# Reading antibody mutants against a DUF4825 protein

The target is a DUF4825 domain-containing protein from *Cytobacillus*: MLSRKNFFILLLPFFLLFGCQGAEEEELFRYKGAYIGDNSAVGNILNETADSIDYFELKTEQEPYGLEVFYHEVNDGEALMKKQATVLFSLVRNVEWISFHVNGSETKVTRDEVNNWYEKDIAGVGSQKELEQLINSWN

The starting antibody Fv, with its heavy chain (HC) and light chain (LC) each numbered sequentially: VH: QVQLVQSGAEVKKPGASVKVSCKAFGYTFTRNYMHWVRQAPGQGLEWVGWIGPYSGSTNYAQKFQGRVTMTRDTSISTAYMELSRLRSDDTAVYYCARELPPPLAMEIWGQGTMVTVSS VL: DIQMTQSPSSVSASVGDRVTIACRASESISNLLNWYQQRPGKAPQLLIYAASKLHSGVPSRFSGSGSGTDFTLTINSLQPEDFATYYCQQDNSMPETFGGGTKLEIK

Computed backbone of the complex, before any changes:
């Protein structure tokens, strides 16, 4: 008789939790390869990763191309800025810098600086799951 | 030294598929997106789409959505474009082109692959 | 989709002439505009990116200008090797789109 017992009893709740979580975040990777000039794609990425966006401005009149983001008041601006920089540099092709305006302060980050946080070129993420792993590494 | 070498000319019948290859030399294949652009005889340039060889992500012009598939094999530094359900107005030279790292301009072009679709 | 309109569709000129080619976008593309040269029977070659930046190895007689919706390619002192078709192309947003081309014929 089989006594592989004890640990073959099925526990499914973990499986269901991952499925539900994946559904909410899976949409971000659909923007992989977006152009900095695409106002709609950039705006969607920002609004899907934060509730506190006031407005943003694309800075494409001269190289290096960048983006300025303005927020309503936030409690943990550093965590928000790190998440949004990670997502934008992972998904948007030709953005080189982002300037975050939070609570009257401006913080500018570059693609190279963010790549140094992860010690790799994060434009190389190949799936929603890999993107989520980068984002969650700050928790 | 940097170059893109494409597969040879193809003659196809309507309804068939064609798969064009583009082999990269002289650079790190995964660092640059690859575009596909076509040109019908006597006509202008038409963007088909791109593939990010590192991520495998693709984007296609709406006109080709559902008929084109772009893939790559990073182990042999080769990009592919497959176009299905061919029609006579798909007759064109198909180019692959590597973009500049920044900006997105198409810097290095393959020699082109003539695809002829005729009954 | 962003439509790119080139004019003229063709032009004949002599060696040494100054030639201008216009390109208009259907909506603002900032400076995200490239120019390509295609000689007969050859693949296109990048001339200018970001509206005005000469690609490496491109002769200084070529220049680009414009921003927003209106762009110009200028060839000063036309040379015999400049006989080609010229295309503008936007990379502001997908799908990327080309102008219809301008065929330059040298007398």

All structures and binding effects described here are computed by a model, and none is measured in a laboratory.

## Mutant 1

With the starting design as the template, what does LC Asn92 to Asp do?

It is predicted to destabilize the complex severely. In CDR-L3, Asn92 hydrogen-bonds to the backbone of target Gly37 and Asp38, whereas the mutant cannot be placed reliably. Asp lacks the amide's hydrogen-bond donor, and its charge may repel target Asp38.

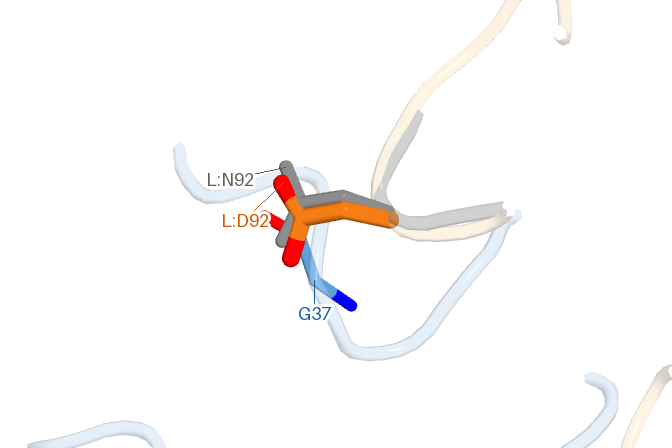
LC Asn92 (gray) to Asp (orange), overlaid on the template's pose beside target Gly37 (blue). Each close-up shows one of several predicted models, with close polar atoms joined by dashes; a bond that most other predictions lack is treated as absent in the text.

## Mutant 2

How does LC Leu32 to Val fare?

By the model, this mutant is far less likely to bind. Leu32, in CDR-L1, rests against target Thr60 and Tyr65, and with Val no dependable arrangement emerges. Although still hydrophobic, Val is shorter and branches nearer the backbone, so it may fit this surface poorly.

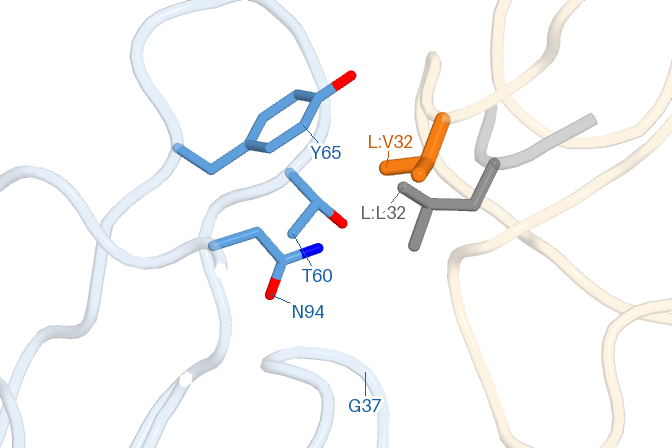
LC Leu32 to Val, with target Gly37, Thr60, Tyr65 and Asn94.

## Mutant 3

What about LC Leu32 to Asp?

The mutation is predicted to be strongly deleterious. The model no longer settles on a binding position. Asp would put a charge where Leu covers target Thr60 and Tyr65, and shielding that charge from water is probably costly.

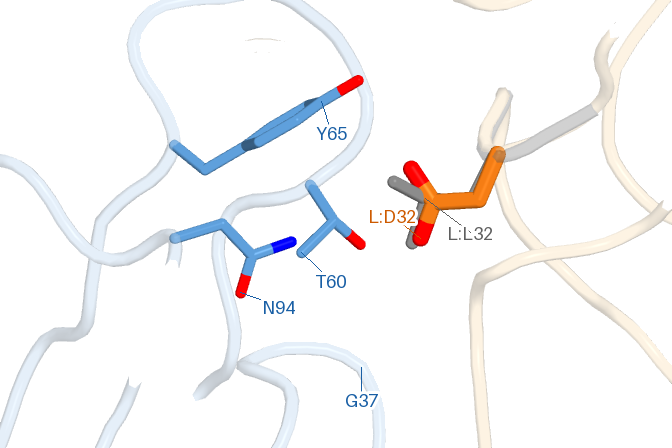
LC Leu32 to Asp, overlaid on the template's pose with target Gly37, Thr60, Tyr65 and Asn94.

## Mutant 4

What follows from HC Ser57 to Asn, in CDR-H2?

It is predicted to stabilize the complex, and this mutant becomes the template. Ser only grazes target Phe29 and Lys32, while Asn hydrogen-bonds to the Lys32 backbone. HC Tyr33 also gains contact with target Gly33. The longer side chain plausibly reaches a partner that Ser cannot.

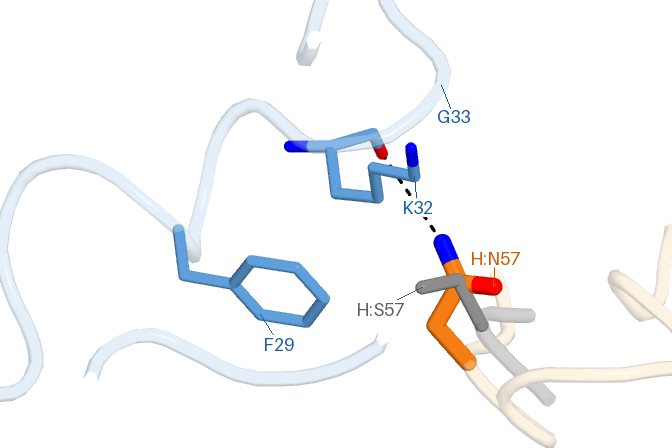
HC Ser57 to Asn, with target Phe29, Lys32 and Gly33.

## Mutant 5

What happens when HC Glu99 to Ile accompanies LC Glu96 to Tyr?

Together they are predicted to be highly deleterious. In the template, Glu99 in CDR-H3 forms a salt bridge with target Arg93, and Glu96 in CDR-L3 hydrogen-bonds to target Tyr35. The mutant's placement is uncertain. Ile cannot form a salt bridge and Tyr may crowd its neighbours, but the two effects cannot be separated.

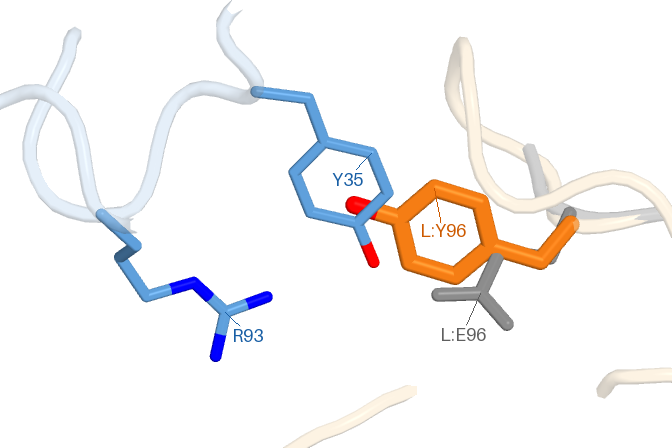
LC Glu96 to Tyr, overlaid on the template's pose with target Tyr35 and Arg93.

## Mutant 6

How does the complex respond to HC Tyr33 to Ser?

The model predicts a large destabilization. This CDR-H1 tyrosine lies against target Gly33 and Arg93, and without it no convincing complex appears. Ser retains a hydroxyl but probably cannot replace the broad surface of the ring.

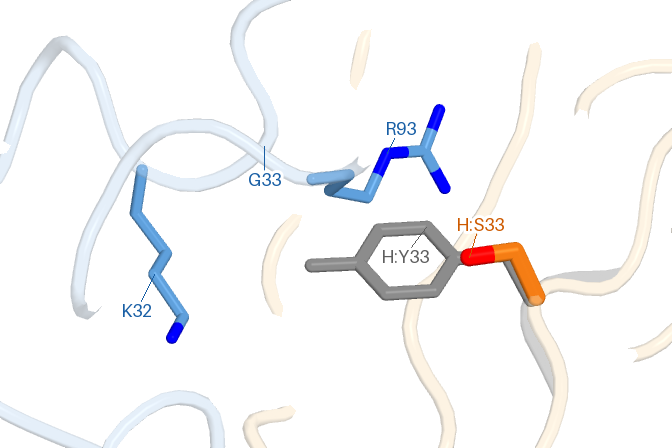
HC Tyr33 to Ser, overlaid on the template's pose with target Lys32, Gly33 and Arg93.

## Mutant 7

What is the effect of LC Asn92 to Phe?

It is predicted to be deleterious. Phe touches target Gly37 and Thr60 and makes a backbone hydrogen bond with Gly37, but Asn's side-chain bond and the backbone bond to target Asp38 disappear.

Elsewhere, LC Ser30 and Met94 gain hydrogen bonds, while HC Tyr54 loses contact with target Gly124 and LC Asn31 with target Glu61. The bulky ring may shift the whole interface.

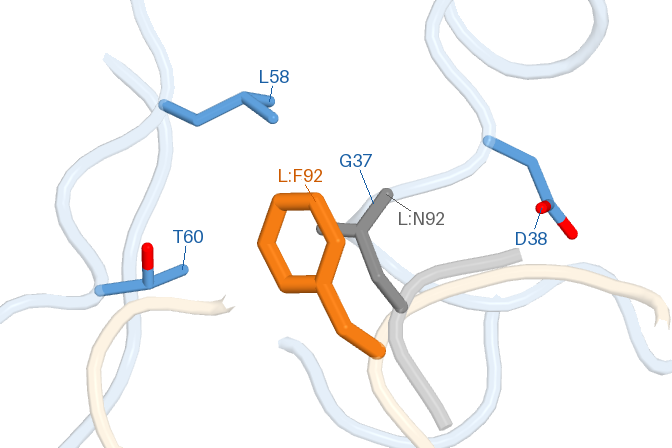
LC Asn92 to Phe, with target Gly37, Asp38, Leu58 and Thr60.

## Mutant 8

What does HC Leu104 to Gly do in CDR-H3?

Binding becomes much less likely, by the model. Leu104 nestles against target Tyr35, Arg93 and Asn94, while the mutant has no trustworthy placement. Removing the side chain probably leaves a gap and loosens the loop.

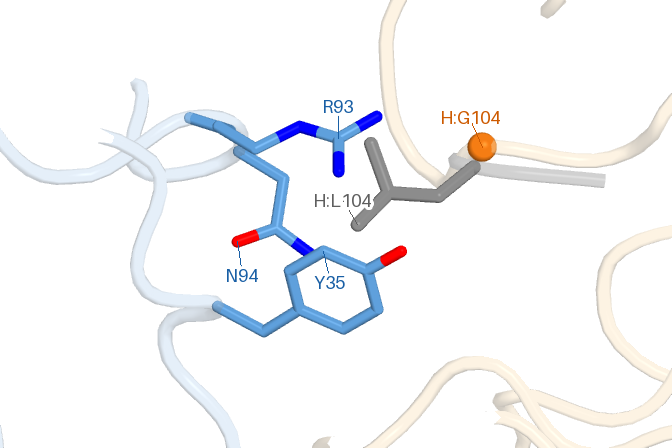
HC Leu104 to Gly, with target Tyr35, Arg93 and Asn94.

## Mutant 9

How does LC Met94 to Asp, in CDR-L3, compare with the template?

It is predicted to destabilize the complex. Met leans on target Tyr35, and Asp keeps that contact while adding a hydrogen bond. The new bond may not repay the cost of exchanging a hydrophobic side chain for a charge beside the ring.

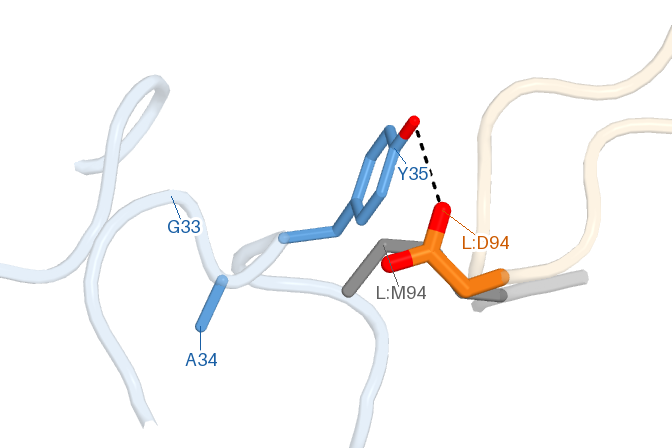
LC Met94 to Asp, with target Gly33, Ala34 and Tyr35.

## Mutant 10

And LC Ser93 to Phe, in the same loop?

A strongly deleterious effect is predicted. Ser93 sits against target Asp38, and the model cannot position the mutant with any assurance. A large nonpolar ring may lack room beside this acidic residue.

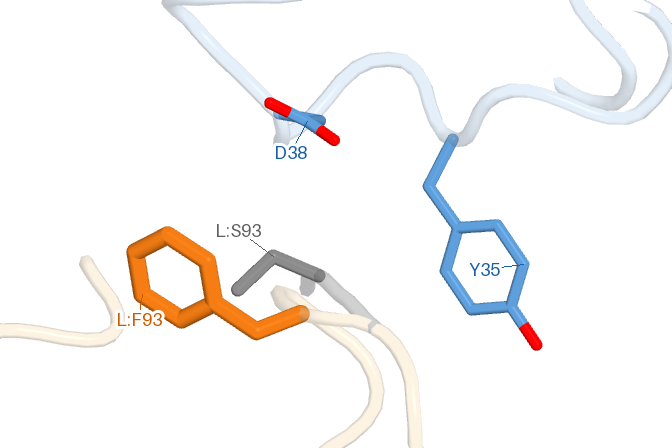
LC Ser93 to Phe, with target Tyr35 and Asp38.

## Mutant 11

What comes of LC Leu32 to Ile?

The complex is predicted to be greatly destabilized. Like Leu, Ile touches target Thr60 and Tyr65. LC Asn31 loses its packing against target Tyr65, and HC Tyr54 picks up target Val125. These small changes do not explain so large an effect, although Ile and Val together suggest that branching near the backbone fits poorly here.

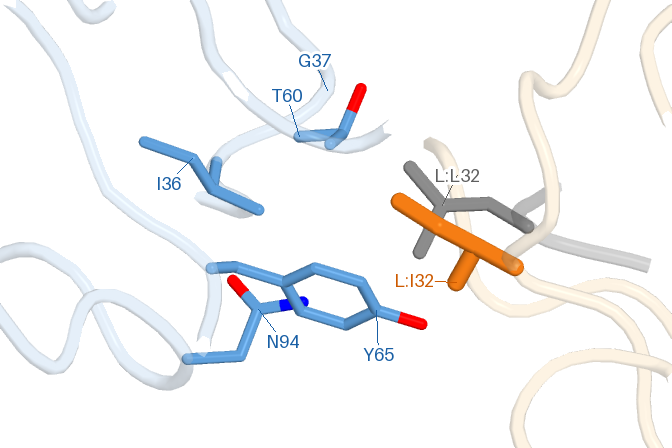
LC Leu32 to Ile, with target Ile36, Gly37, Thr60, Tyr65 and Asn94.

## Mutant 12

What results from combining LC Asn31 to Gly with LC Glu96 to Asp?

The pair is predicted to be beneficial, and both mutations enter the template. In CDR-L1, Asn31's hydrogen bonds to target Glu61 and Tyr65 give way to a backbone bond between Gly31 and target Thr60. The shorter Asp96 still touches and hydrogen-bonds to target Tyr35, while LC Lys53 loses its salt bridge to target Glu63.

Glycine may let the loop approach more closely, but neither mutation can be credited alone.

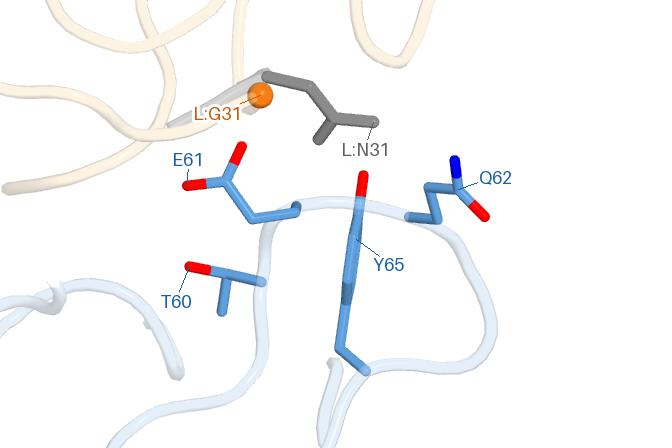
LC Asn31 to Gly, with target Thr60, Glu61, Gln62 and Tyr65.

## Mutant 13

How do HC Tyr54 to Lys and LC Asp96 to Ser fare together?

The model makes this mutant far less likely to bind. In CDR-H2, Tyr54 spans target Gly124, Val125 and Gly126, whereas Lys only hydrogen-bonds to the Gly124 backbone. LC Ser96 hardly reaches target Tyr35, losing Asp's hydrogen bond. Either loss could be responsible, and the restored salt bridge from LC Lys53 to target Glu63 does not compensate.

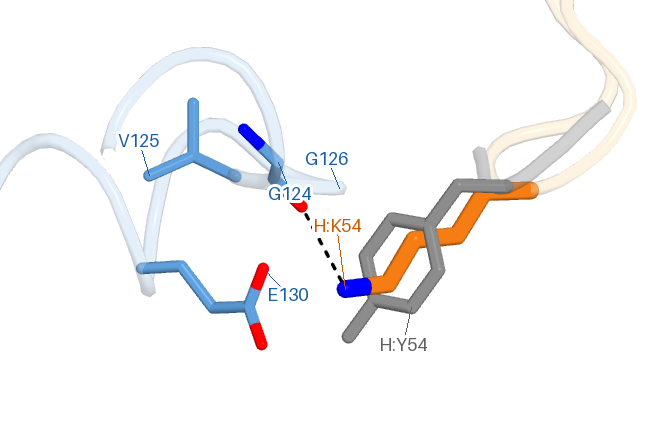
HC Tyr54 to Lys, with target Gly124, Val125, Gly126 and Glu130.

## Mutant 14

What does HC Tyr33 to Ile do?

It is predicted to destabilize the complex sharply. Tyr covers target Gly33 and Arg93, while Ile leaves the binding mode unresolved. Since Ser also fares badly, the flat ring probably supplies something that neither a hydroxyl nor hydrophobicity alone provides.

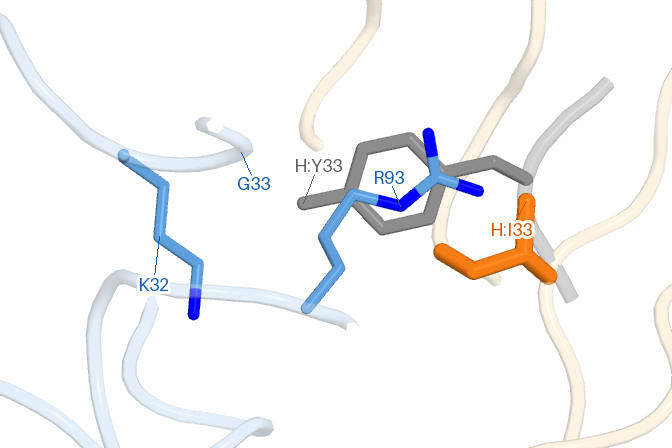
HC Tyr33 to Ile, with target Lys32, Gly33 and Arg93.

## Mutant 15

What happens with LC Ser30 to Gly, in CDR-L1?

The mutant is more likely to bind, by the model, and becomes the template. Ser hydrogen-bonds to target Thr60 and Glu61, which Gly merely brushes, but HC Pro103 gains contact with target Arg93. A more flexible loop may let the antibody seat better, though the contacts do not establish this.

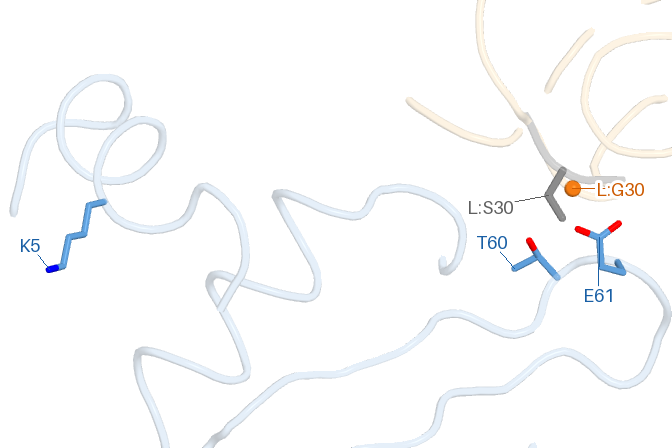
LC Ser30 to Gly, with target Lys5, Thr60 and Glu61.

## What the predictions favor

The best design carries HC Ser57 to Asn, LC Ser30 to Gly, LC Asn31 to Gly and LC Glu96 to Asp. By the model, it is far more likely to bind than the starting design.

Its sequence: VH: QVQLVQSGAEVKKPGASVKVSCKAFGYTFTRNYMHWVRQAPGQGLEWVGWIGPYSGNTNYAQKFQGRVTMTRDTSISTAYMELSRLRSDDTAVYYCARELPPPLAMEIWGQGTMVTVSS VL: DIQMTQSPSSVSASVGDRVTIACRASESIGGLLNWYQQRPGKAPQLLIYAASKLHSGVPSRFSGSGSGTDFTLTINSLQPEDFATYYCQQDNSMPDTFGGGTKLEIK

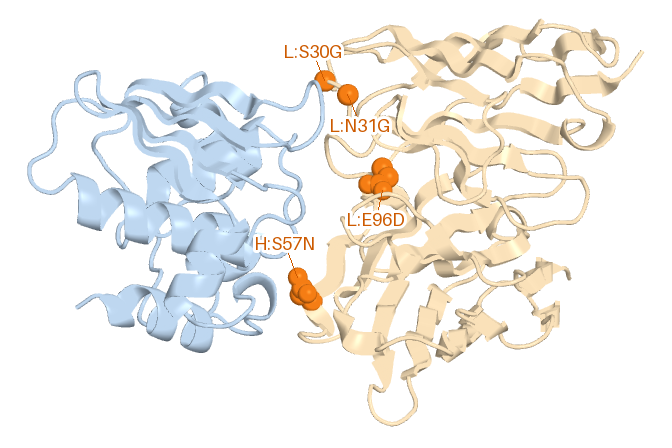
The whole final complex, with the target pale blue, the binder pale orange and side chains that differ from the start as orange spheres.

Around target Gly33, Tyr35 and Arg93, the predictions favor well-fitted aromatic and hydrophobic side chains: HC Tyr33, HC Leu104 and LC Met94. HC Trp50 also engages this patch, though it is never varied. Against target Thr60 and Tyr65, they prefer Leu at LC 32 even over its close relatives.

At the target's loop backbone, they favor amides, with HC Asn57 bonding to target Lys32 and LC Asn92 to target Gly37. Small residues suit LC 30 and LC 93. Gly at LC 31, acids at LC 96 and HC 99, and Tyr at HC 54 also appear suitable, but the evidence comes only from paired mutations.

The predictions disfavor Asp at LC 32, 92 or 94, Val or Ile at LC 32, Phe at LC 92 or 93, and removal of the HC Tyr33 ring or the HC Leu104 side chain. Overall, they seem to reward close fit more consistently than additional hydrogen bonds.